The target was a DUF1798 domain-containing protein from Staphylococcus, or possibly one domain of it. Its site combined helical surfaces with neighbouring loops, and the binder was a nanobody, numbered here sequentially along its chain. Every complex described was a model, and every binding outcome a prediction drawn from such models rather than a measurement.

Target sequence: MTERPFQQLLADISEVESRYIAAREGQQYDFNNDIVPFVGQIDAHLTQTEQATQQFIAQRERIETLLKTLSVSCHDARTSKKQFYDQLKTIKHDIMTIMQ

Starting nanobody: QVQLQESGGGLVQAGGSLRLSCAASGSISSINAMGWYRQAPGKEREFVAGIFDNGMTFYADSVKGRFTISRDNAKNTVYLQMNSLKPEDTAVYYCAVAPDIRGFVLGGIRQEIQYWGQGTQVTVSS

Predicted complex (target, then binder):
């Protein structure tokens, strides 16, 4: 029960990374057709985690803060590669902490 | 607590240009996204363009290549340069500000947009 919403976020992180790689390779994203639905999907998955854990509030809040940012910035090739991957690593670490 | 002052609307012939401005004042430290929406007669209010603190910009497909959003952080002012205007661009244009992208993308726009301007009319005649 607790793990399923966070396993979904791991899949989301993979898609975030895929979109960033594509953006850096020249992929153009449409705000209404590509970005809005993706950000909405991420938000729905984050909402599912609000009730999944009461023990890891700080980690969940950090995941939420960072993933909200990355779900948008991954579509812009000008996003710093170092900053992007540092934040992605933090999210993965927090998810693994919760799922252990 | 935040005031938005829009200017630059008016009447223009098709193919013409207008430049909208929106200056934000007041308690603006928590605002990370600024942008423009528009509402044509009989239609829902729709996203036009947005810009974030880091300079990242987004456009509705209907205006890409014709409209350019920019921001002057020192003046807390956002601009919309509208070129190659079409009658379909006729609408009231609203300045909008939000804490983040959620105000522009998630659910009810009015609930997530923190502050709206009063609107400026843009009319494009054929």
């Amino acid at each position: 029960m607790t793990e399923r919403p966070f396993q979904q976020l791991l899949a989301d992180i993979s898609e975030v990374e895929s979109r960033y790689i594509a953006a850096r390779e020249g992929q153009q994203y449409d705000f209404n057709n590509d970005i809005v639905p993706f950000v909405g999907q991420i938000d729905a998955h984050l909402t599912q985690t609000e009730q999944a854990t009461q023990q890891f509030i700080a980690q969940r809040e950090r995941i939420e803060t960072l993933l909200k940012t990355l779900s948008v910035s991954c579509h812009d090739a000008r996003t710093s590669k170092k900053q992007f991957y540092d934040q992605l690593k933090t999210i993965k670490h927090d998810i693994m902490t919760i799922m252990q | 607590q935040v005031q938005l002052q829009e200017s630059g609307g008016g009447l223009v012939q098709a193919g013409g240009s207008l430049r909208l401005s929106c200056a934000a004042s007041g308690s603006i430290s928590s605002i990370n996204a600024m942008g423009w929406y528009r509402q044509a007669p009989g239609k829902e209010r729709e996203f036009v363009a947005g810009i974030f603190d880091n300079g990242m910009t987004f456009y509705a497909d209907s205006v890409k290549g014709r409209f350019t959003i920019s921001r002057d952080n020192a003046k807390n002012t956002v601009y919309l340069q509208m070129n190659s205007l079409k009658p379909e661009d006729t609408a009231v244009y609203y300045c909008a500000v939000a804490p983040d992208i959620r105000g522009f993308v998630l659910g009810g726009i009015r609930q997530e947009i923190q502050y709206w301007g009063q609107g400026t009319q843009v009319t494009v005649s054929s």

The target's helices presented nonpolar I35, V36, V39 and V72 alongside charged D43 and K68, while its loops supplied F31, N32, D76 and R78. The starting nanobody met this surface through CDR2, CDR3 and some framework residues, including F47 against target F31. Each mutant was compared with the baseline, the best design up to that point. Edited positions always belong to the binder.

The first mutant combined M56→F in CDR2 with R102→Y in CDR3. M56 had rested against target V72, S73 and D76, while R102 had formed a salt bridge with D43 but lay near the like-charged K68. The pair was predicted to be strongly beneficial and became the baseline. F56 met target D76 and R78, Y102 contacted V39, D43 and K68 and hydrogen-bonded to D43, and binder I109 reached V36. Tyrosine plausibly removed a repulsion while keeping a polar link, though neither edit could be credited alone.

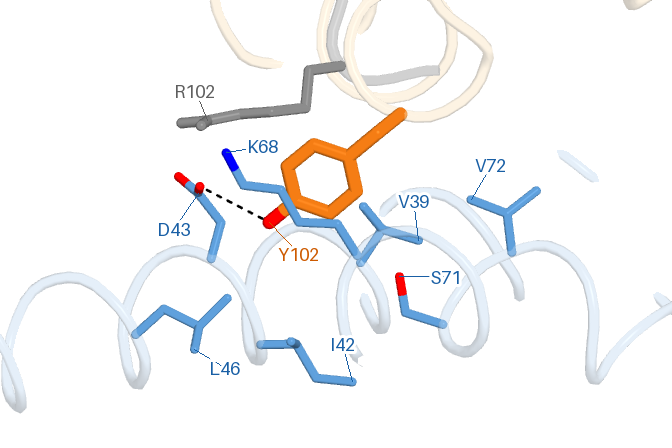
R102→Y near target V39, D43 and K68, with the old side chain gray, the new one orange and target residues blue. Each close-up shows one of several predicted models, with close polar atoms joined by dashes; the text goes by what most predictions agree on, which may be fewer bonds.

Next came I101→W, at a CDR3 position touching target V72. The predicted effect was large and positive, and the edit was carried forward. Tryptophan kept that contact, while binder F52 gained V72, F104 gained F31 and V105 gained I35. The larger ring may have settled its neighbours against the nonpolar patch.

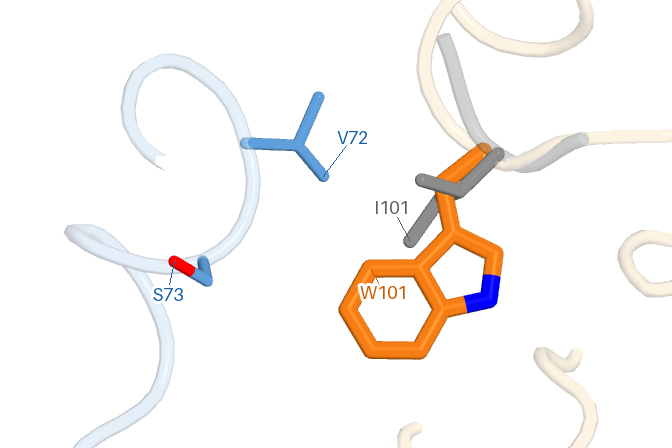
I101→W beside target V72 and S73.

Another mutant paired V105→I with Q111→E, both in CDR3. V105 had nestled among target F31, I35, V36, V39 and V72, whereas Q111 had no lasting contact. Together they were predicted to be strongly deleterious. I105 lost I35 and V72, E111 found no partner, and binder F52 and F104 let go of V72 and F31, suggesting a disturbed nonpolar cluster.

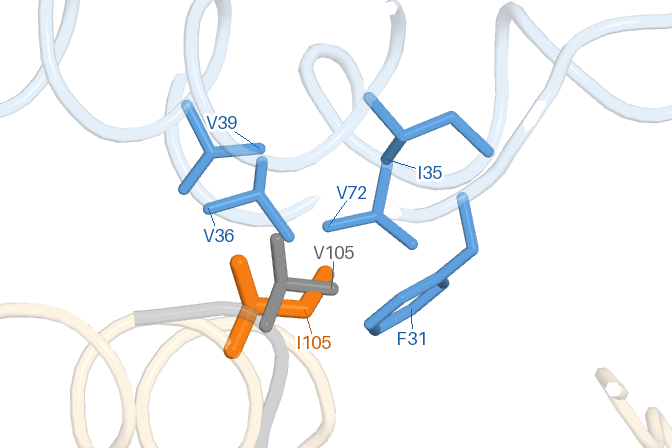
V105→I among target F31, I35, V36, V39 and V72.

V105→I was then made alone, replacing the same well-enclosed valine. Its predicted effect was large and negative. Target I35 and V72 were again lost, as was the contact of binder F104 with F31. One extra carbon was enough, probably because the valine already filled the available space.

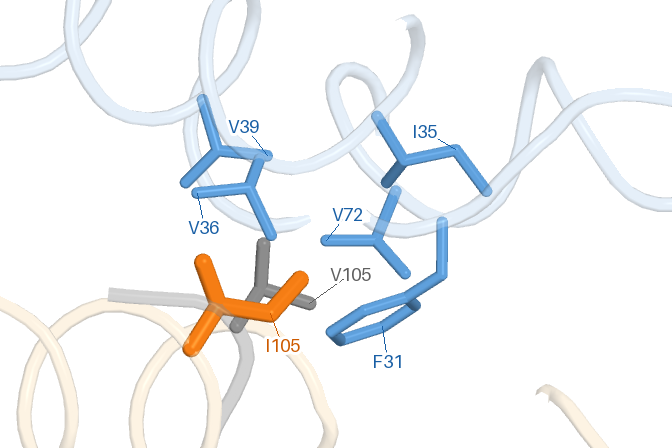
V105→I on its own, with target F31, I35, V36, V39 and V72.

The following mutant joined V105→I, within that nonpolar patch, to I113→L, at a CDR3 position with no steady hold on the target. This too was predicted to be highly deleterious. L113 made no lasting contact, and I105, F52 and F104 showed the same losses as in the pairing with Q111→E, again consistent with crowding.

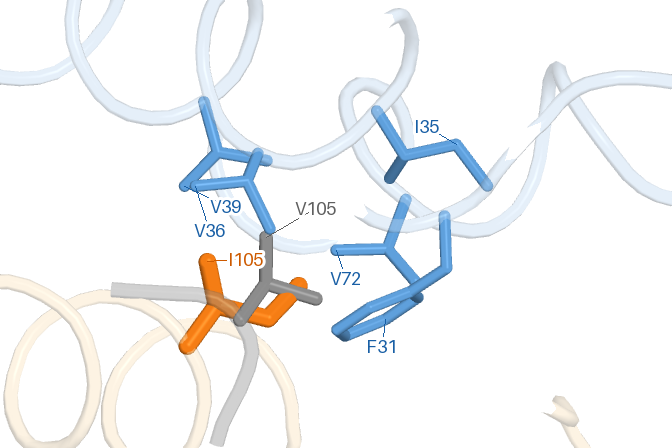
V105→I surrounded by target F31, I35, V36, V39 and V72.

G108→R placed a long side chain in CDR3 where glycine had only grazed target V36. The predicted effect was strongly negative. R108 lay against target F31 and V36, and binder W101 gained S73, so the contacts did not explain the result.

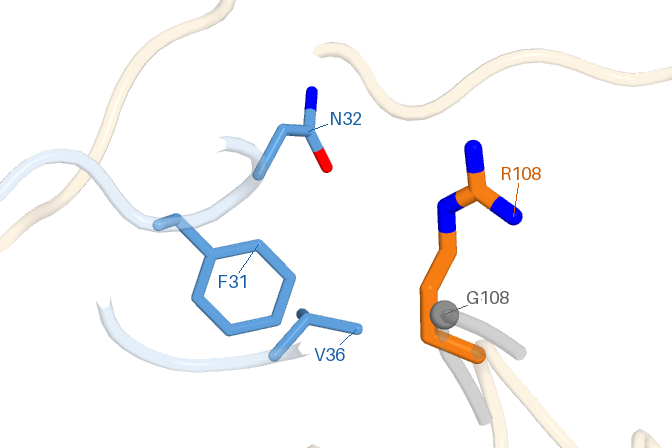
G108→R near target F31, N32 and V36.

In CDR2, N54→H replaced an asparagine that had no consistent target partner. The edit was predicted to be deleterious. Histidine had no partner either, leaving the cause unclear.

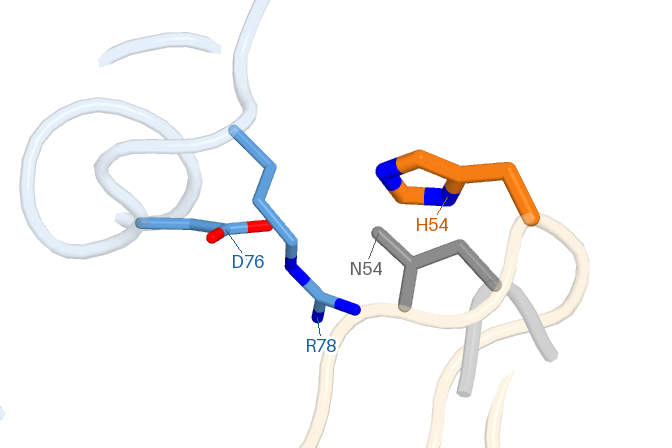
N54→H near target D76 and R78.

Y102→W exchanged the tyrosine that touched target V39, D43 and K68 and hydrogen-bonded to both the side chain and backbone of D43. The predicted effect was negative. Tryptophan additionally reached I42 and L46 but lost the hydrogen bonds, and binder F56 traded R78 for H75. On this baseline, broader nonpolar contact apparently did not cover the cost.

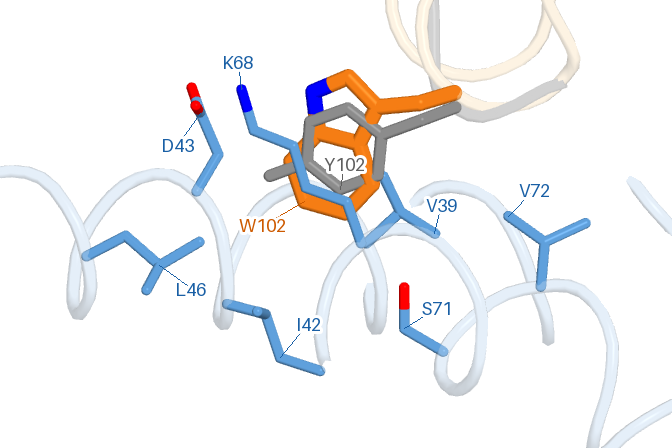
Y102→W with target V39, I42, D43, L46 and K68.

A further mutant combined Y102→W, at that D43-bonded position, with F56→K, where the ring had rested on target D76 and R78. The combination was predicted to be beneficial, and both edits entered the baseline. W102 contacted target V39, I42, D43 and K68, K56 only brushed Q28, D76 and R78, and binder F47 gained N32. Since tryptophan alone had fared worse, F56→K made the difference in this setting. A flexible, positive side chain may have suited the loop around D76, although no salt bridge appeared.

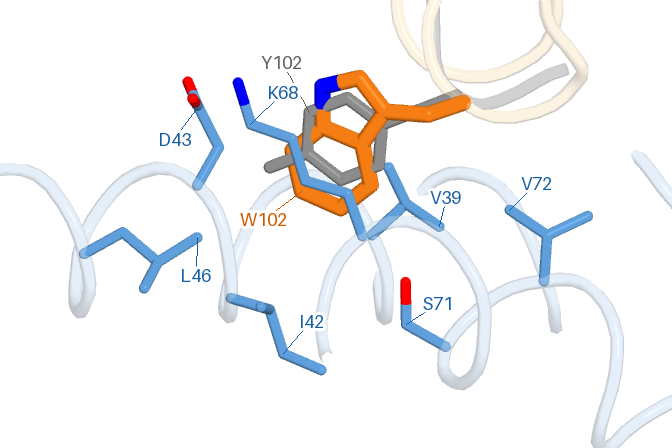
Y102→W, made together with F56→K, beside target V39, I42, D43 and K68.

N54→D and K56→R were then made together. In the new baseline, N54 hydrogen-bonded to target D76 and made a backbone hydrogen bond with R78, while K56 touched that loop lightly. The predicted effect was large and negative. R56 gained a salt bridge with D76 and a hydrogen bond to T79 but sat near the positive R78. D54 lost its bonds, and binder F52 and V105 lost V72 and I35. Either edit could have introduced repulsion.

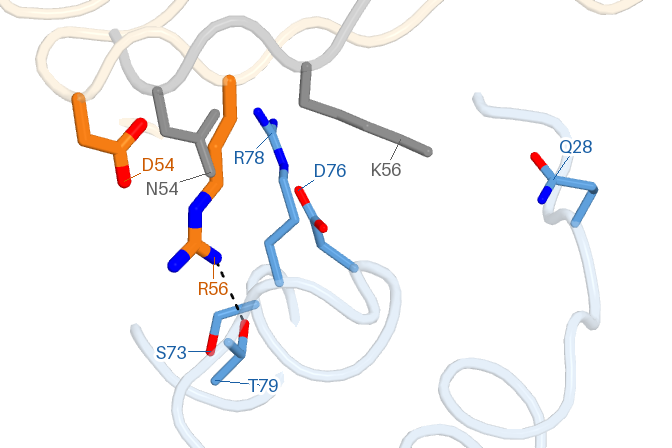
K56→R and N54→D near target D76, R78 and T79.

V105→I returned on this baseline, where the valine still touched target F31, I35, V36, V39 and V72. Once more it was predicted to be strongly deleterious. Isoleucine kept V72 this time but lost I35, while binder F52 lost V72 and N54 its bond to D76. Losing I35 was common to every I105 mutant, which pointed to a poor fit in shape.

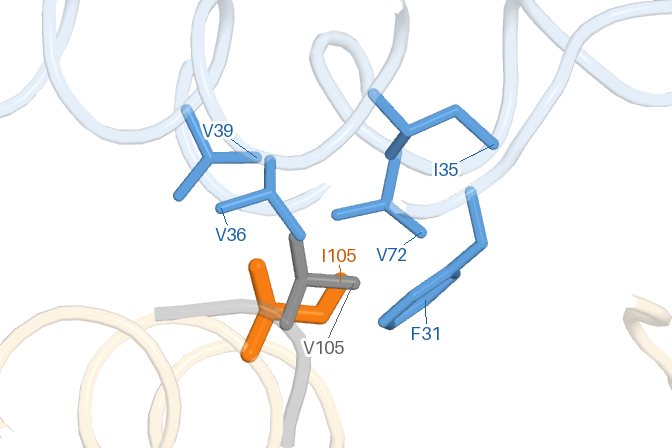
V105→I against target F31, I35, V36, V39 and V72.

K56→M and W102→Y replaced the lysine skimming the target's D76 loop and the tryptophan spanning V39, I42, D43 and K68. The pair was predicted to be neutral, so the baseline stayed. M56 contacted target H75 and D76, Y102 gave up I42 but hydrogen-bonded to D43, and binder F47 lost N32. The two pairings seemed to be comparable solutions.

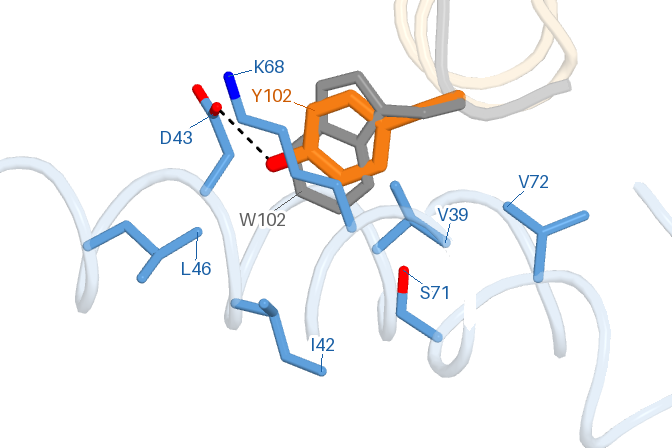
W102→Y with target V39, I42, D43 and K68.

I109→H altered a CDR3 residue that leaned on target V36. The predicted effect was negligible, and the edit was not kept. Histidine met G40 instead, binder W102 gained L46, and N54 lost its bond to D76. Gains and losses may have balanced.

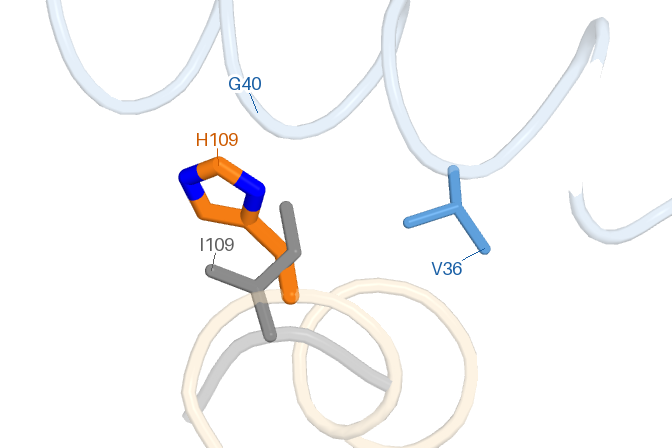
I109→H beside target V36 and G40.

G108→R was revisited, with the glycine now making no steady contact. This time it was predicted to be beneficial, and it joined the baseline. R108 lay against target F31 and V36 and hydrogen-bonded to N32, while binder I109 lost V36. The earlier arginine had lacked that bond, so the intervening edits at 56 and 102 may have let it sit more favourably.

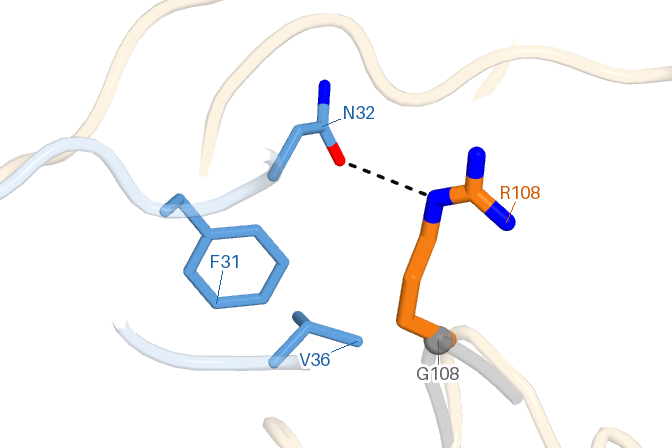
G108→R with target F31, N32 and V36.

L106→I changed the branching of a CDR3 side chain resting on target V39 and D43. The prediction was a large negative effect. Isoleucine kept both partners and binder I109 regained V36, so the contacts offered no explanation. Branching nearer the backbone might have strained the loop.

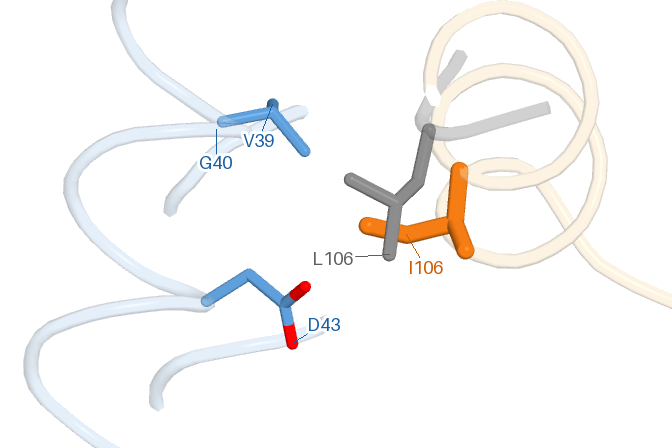
L106→I near target V39, G40 and D43.

N54→D was next made alone, replacing the amide hydrogen-bonded to target D76. It was predicted to be highly deleterious. D54 lost that bond and merely grazed R78, while binder R108 lost F31 and I109 regained V36. Aspartate lacks the amide's hydrogen-bond donor, and its charge probably repelled D76.

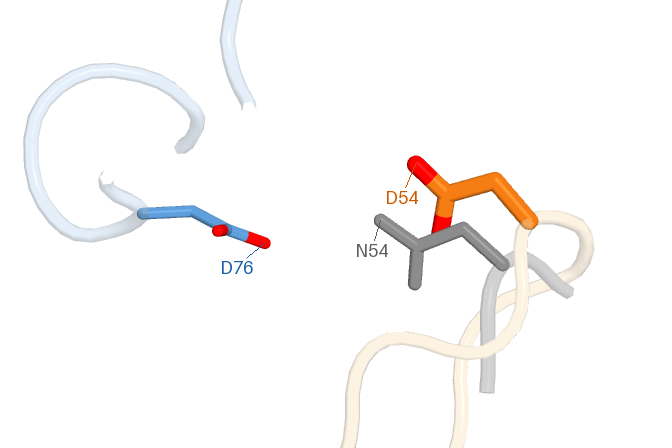
N54→D beside target D76.

L106→Y was combined with R108→T. The leucine had touched target V39 and D43, and the arginine F31, V36 and N32. Their joint predicted effect was strongly negative. The binder shifted on the target: Y106 reached K68 and hydrogen-bonded to S71, T108 held nothing steadily, and W102 lost V39, I42 and D43. Tyrosine may have displaced the tryptophan, but the loss of arginine could also have contributed.

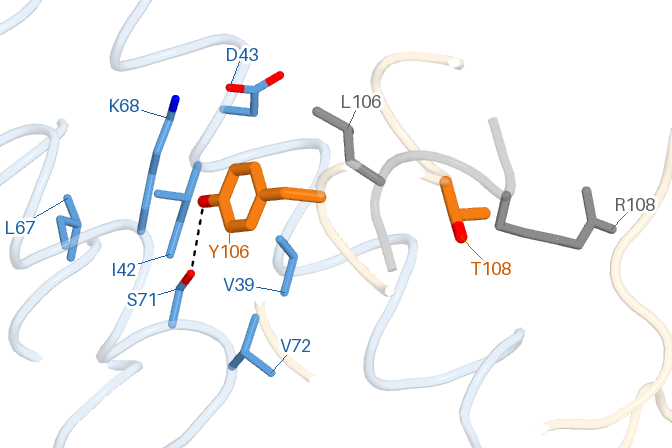
L106→Y and R108→T, with target V39, I42, D43, K68 and S71.

N54→S and K56→V shortened the asparagine bonded to target D76 and the lysine lightly touching H75 and D76. This mutant was predicted to be strongly deleterious. S54 had no steady partner, V56 contacted D76, the backbone of binder G55 bonded to R78, and V105 lost V72. Serine was perhaps too short to reach D76, though the two edits were not separated.

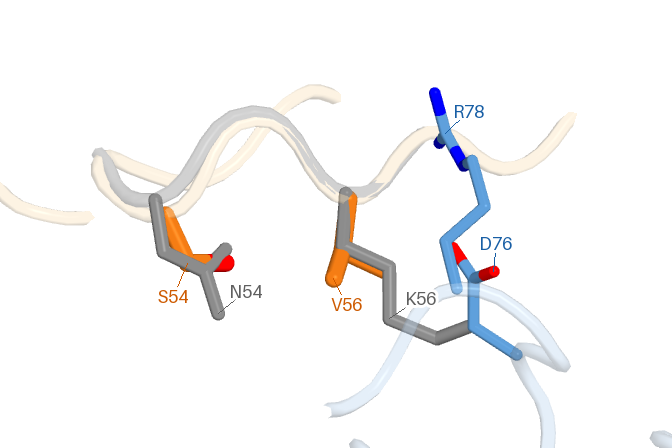
K56→V and N54→S near target D76 and R78, with the old binder laid onto the new pose.

R110→V replaced a CDR3 arginine that formed a salt bridge with target D43. The predicted effect was large and negative. Valine made no lasting contact, and the likely cost was leaving that acidic residue without its charged partner.

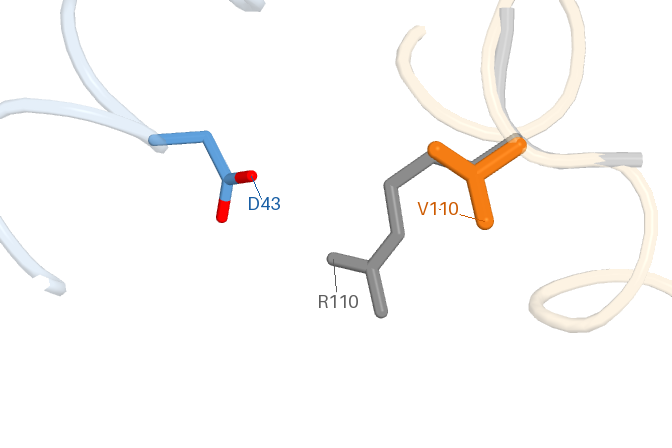
R110→V near target D43.

The best design overall carried M56→K, I101→W, R102→W and G108→R. It was predicted to bind far better than the starting nanobody, with a confidently modelled interface.

Final nanobody: QVQLQESGGGLVQAGGSLRLSCAASGSISSINAMGWYRQAPGKEREFVAGIFDNGKTFYADSVKGRFTISRDNAKNTVYLQMNSLKPEDTAVYYCAVAPDWWGFVLGRIRQEIQYWGQGTQVTVSS

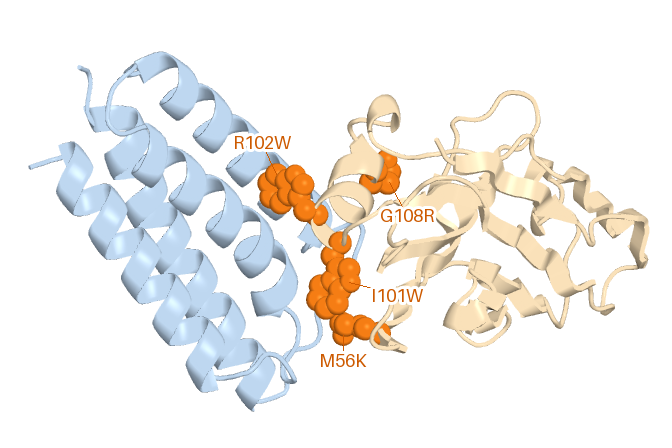
The whole final complex, with the target pale blue, the binder pale orange and side chains that differ from the start as orange spheres.

For this target, the predictions favoured close nonpolar coverage of F31, I35, V36, V39 and V72. On the binder, that meant a large tryptophan at 101, a compact valine at 105 and leucine at 106, accompanied by phenylalanines at 47, 52, 58 and 104. They also favoured an aromatic ring at 102 facing target V39, D43 and K68, with tryptophan alongside K56 about equal to tyrosine alongside M56.

Around that core, the predictions favoured matched polar partners: binder N54 for target D76, R110 for D43, and R108 for N32, the last only on the baseline carrying K56 and W102. They disfavoured isoleucine at 105 or 106, aspartate or histidine at 54, and valine in place of R110. Added contacts alone did not reliably improve predicted binding, and the value of an edit could depend on the rest of the design.